# Designing a minibinder for a fungal diphosphoinositol-polyphosphate diphosphatase

The target is a diphosphoinositol-polyphosphate diphosphatase from a fungus of uncertain classification, and the sequence may cover just one domain. Its binding site combines short stretches of helix with loops, and presents lysines, prolines, polar side chains and a phenylalanine.

Target sequence: MEEKERSSCPASTGTDSPVTNVAEPEGHSHTLVPQPLGSATTVTNMELAVTPGTPLVNEPDTSTTNEESAPGATERSLHDPVVIPPSNFAMVAPFVYRSSFPSKKHFPFLKKIGIKSIITLSLEPYPPQNLQFLQDHHITLFRFCMPGNKEPFVDIPKKTICAALAVVLDKRNHPILIHCNKGKHRTGCVVGCLRRLQNWSHTAIFNEYRAYSHPKSRNLDQQFIELFDVSTVWPLVDPLYLPDWPTLL

Starting binder, with 66 residues in three helices: MSEEAERILAEVDSDYDGNYSMALSYYYDELDDMMESGEATDEDFEEMDFILLELRQRVRRKAAAQ

Predicted starting complex, target first:
Amino acid sequence: MEEKERSSCPASTGTDSPVTNVAEPEGHSHTLVPQPLGSATTVTNMELAVTPGTPLVNEPDTSTTNEESAPGATERSLHDPVVIPPSNFAMVAPFVYRSSFPSKKHFPFLKKIGIKSIITLSLEPYPPQNLQFLQDHHITLFRFCMPGNKEPFVDIPKKTICAALAVVLDKRNHPILIHCNKGKHRTGCVVGCLRRLQNWSHTAIFNEYRAYSHPKSRNLDQQFIELFDVSTVWPLVDPLYLPDWPTLL
Amino acid sequence: MSEEAERILAEVDSDYDGNYSMALSYYYDELDDMMESGEATDEDFEEMDFILLELRQRVRRKAAAQ
Repeated sequence: MEEKERSSCPASTGTDSPVTNVAEPEGHSHTLVPQPLGSATTVTNMELAVTPGTPLVNEPDTSTTNEESAPGATERSLHDPVVIPPSNFAMVAPFVYRSSFPSKKHFPFLKKIGIKSIITLSLEPYPPQNLQFLQDHHITLFRFCMPGNKEPFVDIPKKTICAALAVVLDKRNHPILIHCNKGKHRTGCVVGCLRRLQNWSHTAIFNEYRAYSHPKSRNLDQQFIELFDVSTVWPLVDPLYLPDWPTLL
Repeated sequence: MSEEAERILAEVDSDYDGNYSMALSYYYDELDDMMESGEATDEDFEEMDFILLELRQRVRRKAAAQ
């Protein structure tokens, strides 16, 4: 269970405005049962280059220098200012994105892709300038604080994962960004469980998890994803607002 | 070295707006990545140790000022 003292995580309270805490599930059970197949195709359906702006999949956990991160160290055209995505950034599904913690230098990018909501999985509260940016741009913050990856093992909170997924599966929150510190492990658990809802093969799911958690994949995360009971999510989802993705269980 | 560490610490002030606890958490994760990758030099670890020490001191100083 969570051993941490509360001091390190003020516990996803809605103290920040316009922050929204845990989403309330209003959908009723049994929703649309997506097609049983299609994981591989579903993957490609999100592969489309980052929808708005120039996607930059951050080096998968690069140990490389980050200073000149934008591959366009120079600006391509005189009319296009260079904007920098957060590390480990990628499109998960149409209008659903993942990344590391977005700091002030990434705000122009968040504006460019039109982020409407953010799910943060980090324990630490947002810095004041981040909260101000969210308020200025009417971005809703959902906090699902998850303990960092302690070694040897951390108990991954199933209910928190389900609540985060319910927020992702509500198209009223899109475009939405999911992040933790580095966008690797906690983010990878949420995305991996989403892929289970999309009926991806385990091989595809784990390949994606490892790609974004390099250099350190964690067996407990993969086991959690593999054993996750997808049926527990659907009662939390309002079928009226499910995204219009090609396949969704 | 020391020059690189100072540059990183200046960026922390810009990126985290005084939330040194969050920066500290981020850079502990960075240390884990360095250890796992096996590509960091002793100098890289010394720089990271300096950064982490300074961030811990900033957390303490900020807490004391409140």

Every verdict on binding comes from a predicted score for the interface, and the structures too are computed rather than measured. Each variant is compared with the reference, the best design up to that point.

## The binder's loop and second helix

The first variant puts tryptophan in place of Tyr16, leucine in place of Met22 and alanine in place of Phe50. Tyr16, in the loop, rests against target Phe101. Met22, in the second helix, meets target Phe101, Glu124 and Pro127, while Phe50 has no stable partner on the target.

The combination is predicted to improve binding and becomes the reference. Trp16 reaches target Ser103 as well as Phe101, and Leu22 keeps the methionine's partners. As the binder shifts, its Glu11 gains a salt bridge to target Lys105, and its Asp15 trades target Ser103 for Lys104 and Lys105. The broader ring and less flexible leucine may fit better, though their effects cannot be separated.

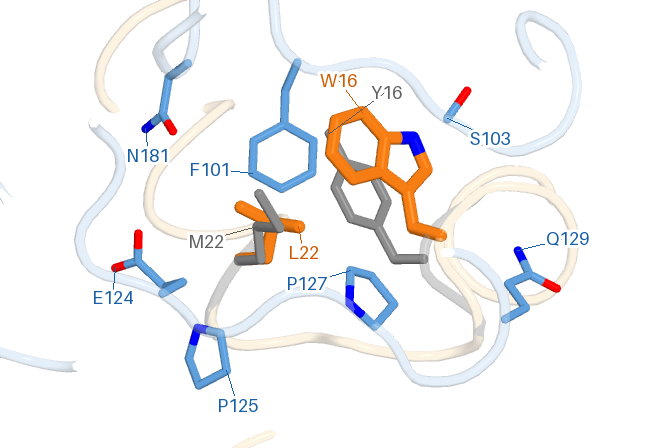
Trp16 and Leu22 near target Phe101, Ser103 and Pro127, with old side chains gray, new ones orange and target residues blue. Throughout, dashed lines are the polar contacts of just the one model drawn; some don't hold up in repeat predictions, and the text doesn't count them.

Next come glutamate in place of Ser14, isoleucine in place of Asn19 and valine in place of Asp33. Ser14 hydrogen-bonds through its backbone to target Gln129, and Asn19 touches target Pro127. Asp33 forms salt bridges with target Lys182 and Lys184. Predicted affinity decreases sharply, and the binder cannot be placed reliably. Valine cannot pair with the lysines, which is one plausible cause.

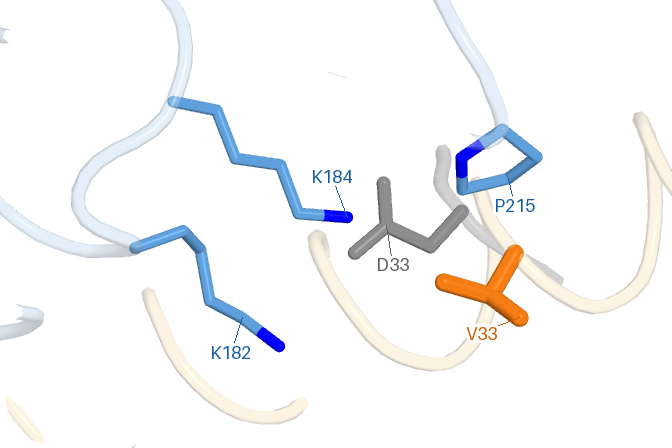
Valine in place of Asp33, overlaid on the reference pose beside target Lys182, Lys184 and Pro215.

Another variant has asparagine in place of Asp17 and lysine in place of Leu22. Asp17 lies against target Pro127 and Gln129, hydrogen-bonding to the latter's backbone, and Leu22 occupies the patch around target Phe101. It comes out far behind in the prediction, with no dependable binding mode. Lysine may bring charge to a largely nonpolar patch, while asparagine may accept the backbone hydrogen bond less well.

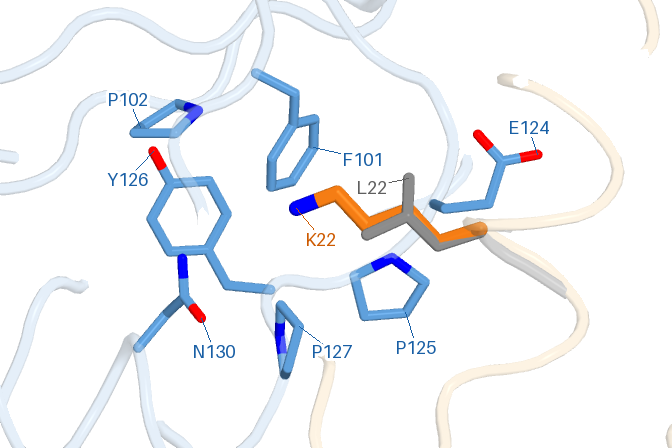
Lysine in place of Leu22, overlaid on the reference pose near target Phe101, Glu124 and Pro127.

Now consider phenylalanine in place of Asn19, which touches target Pro127, with tyrosine in place of Ala50, which has no lasting target contact. The pair is far inferior by the score, and its placement is uncertain. A bulky ring may suit the loop poorly, although the tyrosine could also contribute.

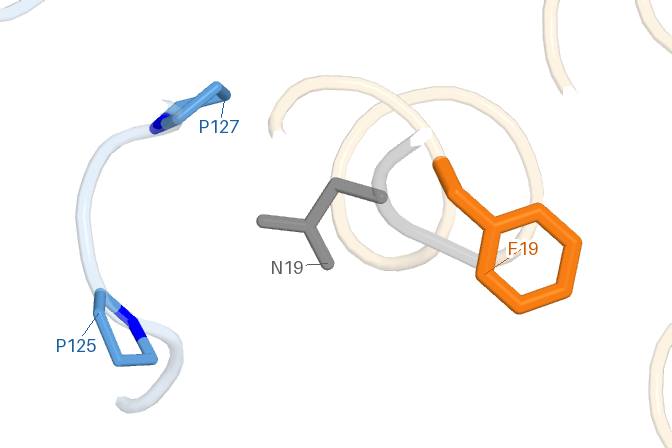
Phenylalanine in place of Asn19, overlaid on the reference pose by target Pro125 and Pro127.

The following variant carries glutamine in place of Asp17, threonine in place of Glu30 and tryptophan in place of Asp33. Asp17 bonds to the backbone of target Gln129, Glu30 pairs with target Lys182, and Asp33 with both Lys182 and Lys184.

These mutations are predicted to impair binding severely. The binder docks differently: Gln17 has no steady partner, Thr30 only grazes target Gln129, and Trp33 lies against target Lys104 and Lys105. Removing three carboxylates probably takes away anchors for the earlier orientation.

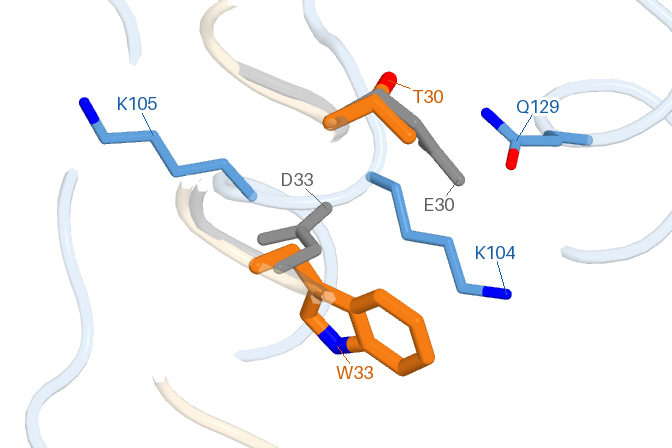
Trp33 and Thr30 near target Lys104, Lys105 and Gln129, with the old binder overlaid on the new pose.

Proline is then tried in place of both Trp16, which covers target Phe101 and Ser103, and Asn19, which meets target Pro127. Predicted affinity decreases steeply, and no convincing arrangement emerges. Proline restricts the backbone and lacks an amide hydrogen, so two together may distort the loop, besides removing the tryptophan ring.

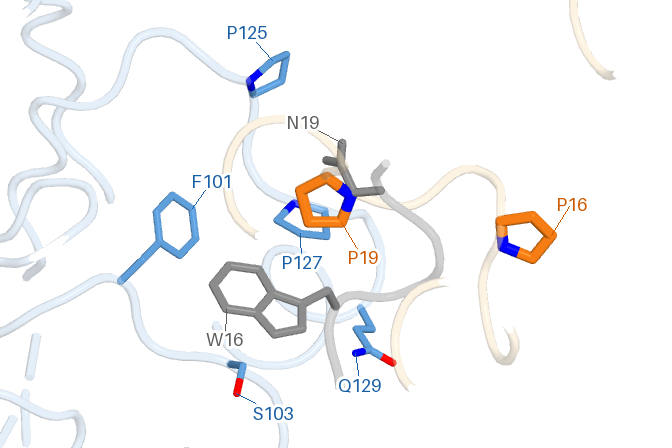
Prolines at binder positions 16 and 19, overlaid on the reference pose near target Phe101, Ser103 and Pro127.

## The second helix and its neighbors

Farther along the helix, a variant puts glutamate in place of Asp29 and asparagine in place of Glu36. Asp29 hydrogen-bonds to target Asn181 and touches Lys182, while Glu36 leans on target Lys216.

This design comes out ahead in the prediction, and both mutations are carried forward. In a different pose, Glu29 keeps the aspartate's contacts and adds a salt bridge to target Arg186. Asn36 touches target Pro215 as well as Lys216. Glutamate's extra methylene plausibly brings the arginine within reach, but neither mutation is tested alone.

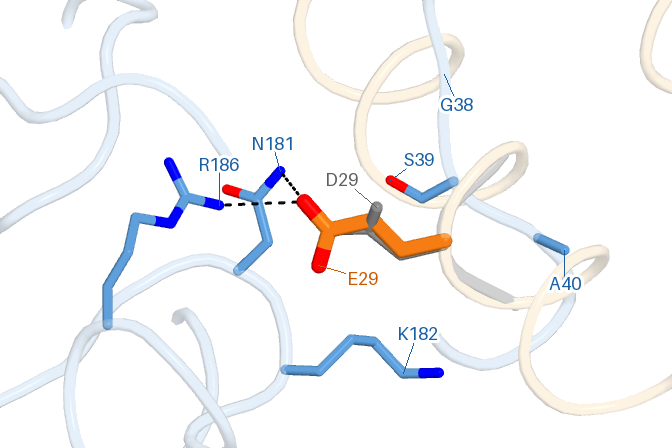
Glutamate in place of Asp29 near target Asn181, Lys182 and Arg186, with the old binder overlaid on the new pose.

The next pair is leucine in place of Tyr27, which has no stable target contact, and asparagine in place of Asp33, the partner of target Lys182 and Lys184. By the score it is much inferior, and its docking is unresolved. Asparagine keeps aspartate's size but loses the charge, suggesting that shape alone may not satisfy these lysines.

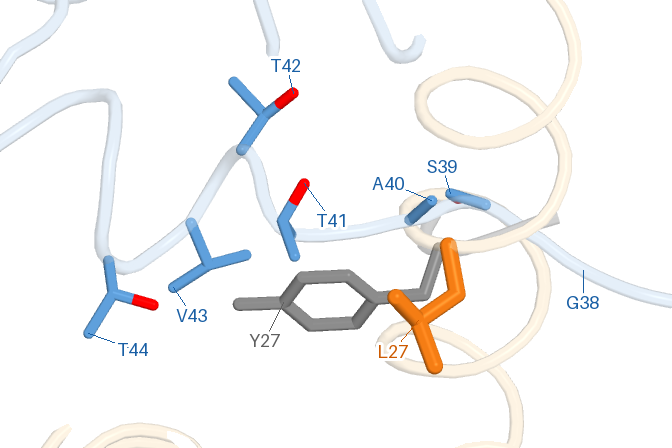
Leucine in place of Tyr27, overlaid on the reference pose near target Gly38 through Thr44.

Three mutations follow: proline in place of Trp16, aspartate in place of Glu29 and glutamate in place of Asp33. The old residues contact, respectively, target Phe101 and Ser103; Asn181, Lys182 and Arg186; and Lys182, Lys184 and Pro215. The variant falls far behind in the prediction and has no trustworthy pose. Both acids keep their charge, so their reach may matter, but the proline alone could be responsible.

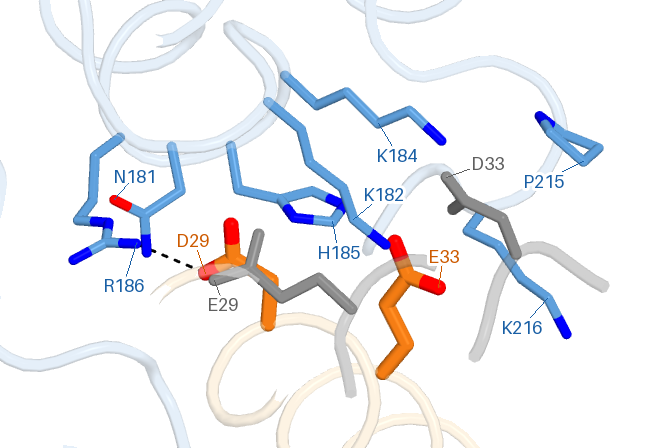
Asp29 and Glu33 of the variant near target Asn181, Lys182, Lys184 and Arg186.

## Across the loop and its flanking helices

At the end of the first helix, asparagine goes in place of Asp15, together with leucine in place of Asn19. Asp15 touches target Lys105 and makes backbone hydrogen bonds to Lys104 and Gln129. Asn19 now only brushes target Pro125 and Pro127.

The pair is predicted to impair binding greatly. Asn15 keeps its contacts and adds a bond to the backbone of target Lys105, and Leu19 settles against Pro127. However, the binder shifts, separating its Ser14 from target Gln129 and its Trp16 from target Phe101. These losses, with the missing charge near the lysines, may outweigh the local gains.

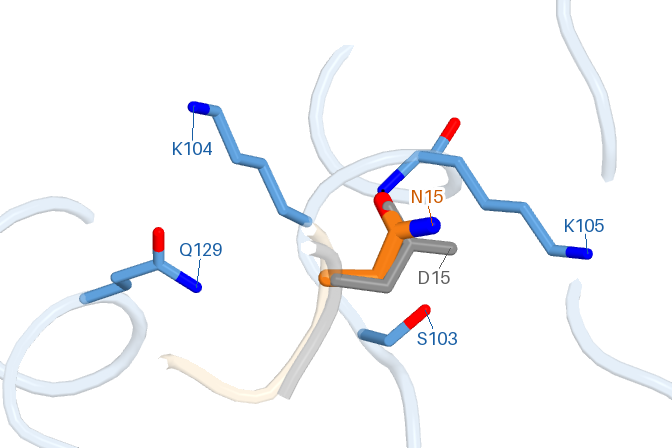
Asparagine in place of Asp15 beside target Ser103, Lys104, Lys105 and Gln129.

Next, tyrosine stands in place of Leu22, and phenylalanine in place of Tyr26. Leu22 meets target Phe101, Glu124 and Pro127, while Tyr26 rests on target Asn181 and Lys182. Predicted affinity decreases greatly, leaving the binder's position in doubt. Tyrosine may be too bulky at 22, or the hydroxyl at 26 may matter among polar neighbors.

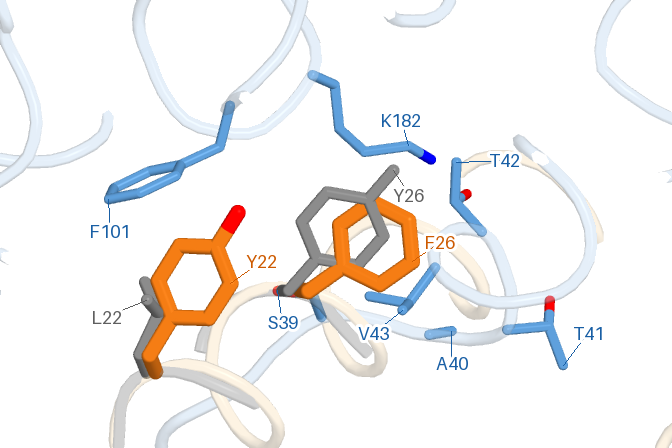
Tyr22 and Phe26, overlaid on the reference pose near target Phe101, Lys182 and Ser39 through Val43.

Another variant places asparagine at Tyr27, still without a steady target partner, and tyrosine in place of Asp32, which forms a salt bridge with target Lys216. It is far inferior by the score, with no reliable complex. Losing that bridge is a plausible reason, though both variants that replace Tyr27 fare badly, so its ring may also matter.

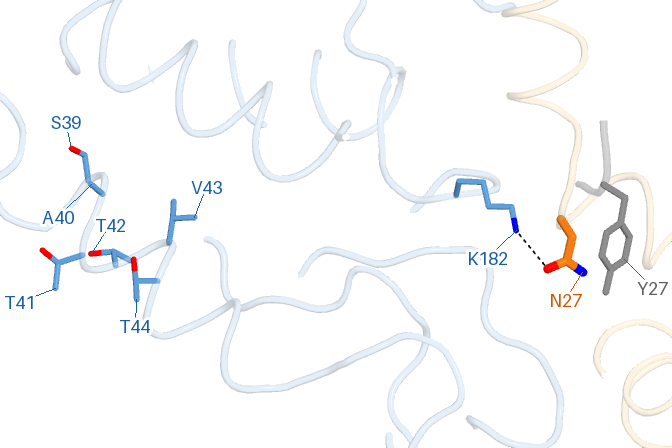
Asparagine in place of Tyr27 near target Ser39 through Thr44 and Lys182.

Now take alanine in place of Trp16, glutamate in place of Asp17 and threonine in place of Ser37. Trp16 covers target Phe101 and Ser103, Asp17 bonds to the backbone of target Gln129, and Ser37 touches target Pro215. The prediction puts this variant far behind and cannot place it with confidence. Alanine gives up the ring's surface, and the longer acid may misalign the hydrogen bond.

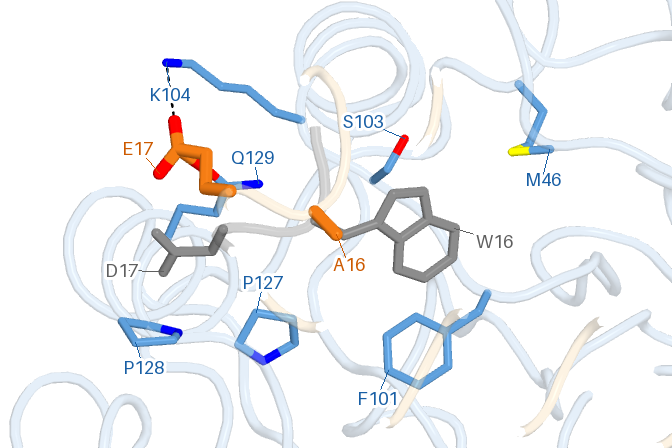
Ala16 and Glu17 near target Phe101, Ser103, Pro127 and Gln129.

## The binder's outer surface and the interface edges

One variant exchanges charges, with arginine in place of Glu6 in the first helix and glutamate in place of Arg60 in the third. Neither old residue contacts the target consistently. Predicted affinity increases, making this the reference. The pose shifts, but neither new side chain finds a steady target partner, so the contacts do not explain the gain.

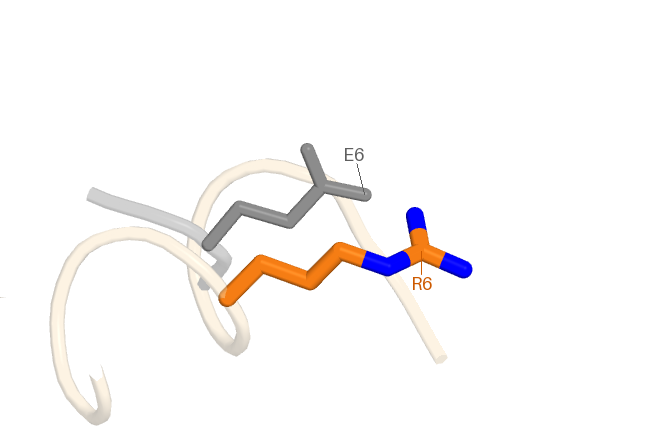
Arginine in place of Glu6, with no target residue close enough to draw.

The variant after it has valine in place of Ile8, alanine in place of Asn19 and aspartate in place of Asn36. Ile8 has no stable target contact, Asn19 now hydrogen-bonds to the backbone of target Pro125, and Asn36 touches target Pro215 and Lys216. The set is predicted to impair binding heavily, and no credible pose results. Alanine cannot make that side-chain bond, and every replacement tried for Asn19 is nonpolar and accompanies a large drop, though always with other mutations.

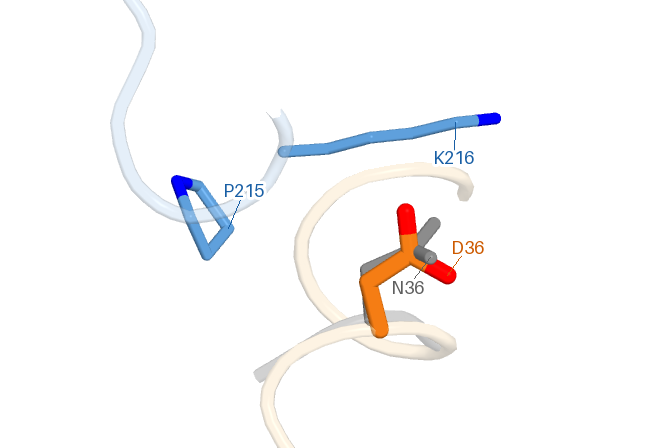
Aspartate in place of Asn36, overlaid on the reference pose beside target Pro215 and Lys216.

## The interface as a whole

The best design is the variant with Arg6 and Glu60, which also inherits Trp16, Leu22, Glu29, Asn36 and Ala50. It is far superior to the start by the score, and its interface is predicted with confidence.

Its sequence: MSEEARRILAEVDSDWDGNYSLALSYYYEELDDMMNSGEATDEDFEEMDAILLELRQRVERKAAAQ

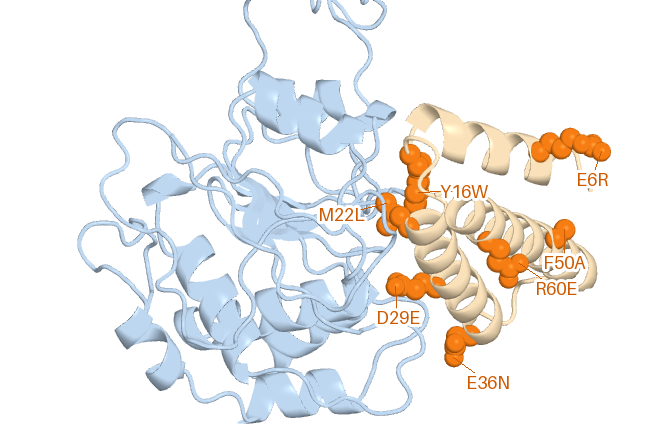
The whole final complex, with the target pale blue, the binder pale orange and side chains that differ from the start as orange spheres.

Because mutations always come in groups, the lessons for single positions are inferences. The predictions favor an acidic face on the binder's second helix: Glu29 for target Arg186 and Asn181, Glu30 for Lys182, Asp32 for Lys216, and Asp33 for Lys182 and Lys184. In the first helix, Glu11 and Asp15 face target Lys105.

They also favor a medium-sized nonpolar residue, Leu22, against target Phe101 and Pro127, with Tyr26 beside Asn181 and Lys182 and Asn36 by Pro215. The loop does best with a large aromatic, Trp16, which ends up against target Ser103, and with short polar side chains, Asp17 and Asn19, for the target backbone at Gln129 and Pro125.

The predictions argue against prolines in the loop, nonpolar residues at 19, lysine or tyrosine at 22, and removing the charge or changing the length of Asp17 or Asp33.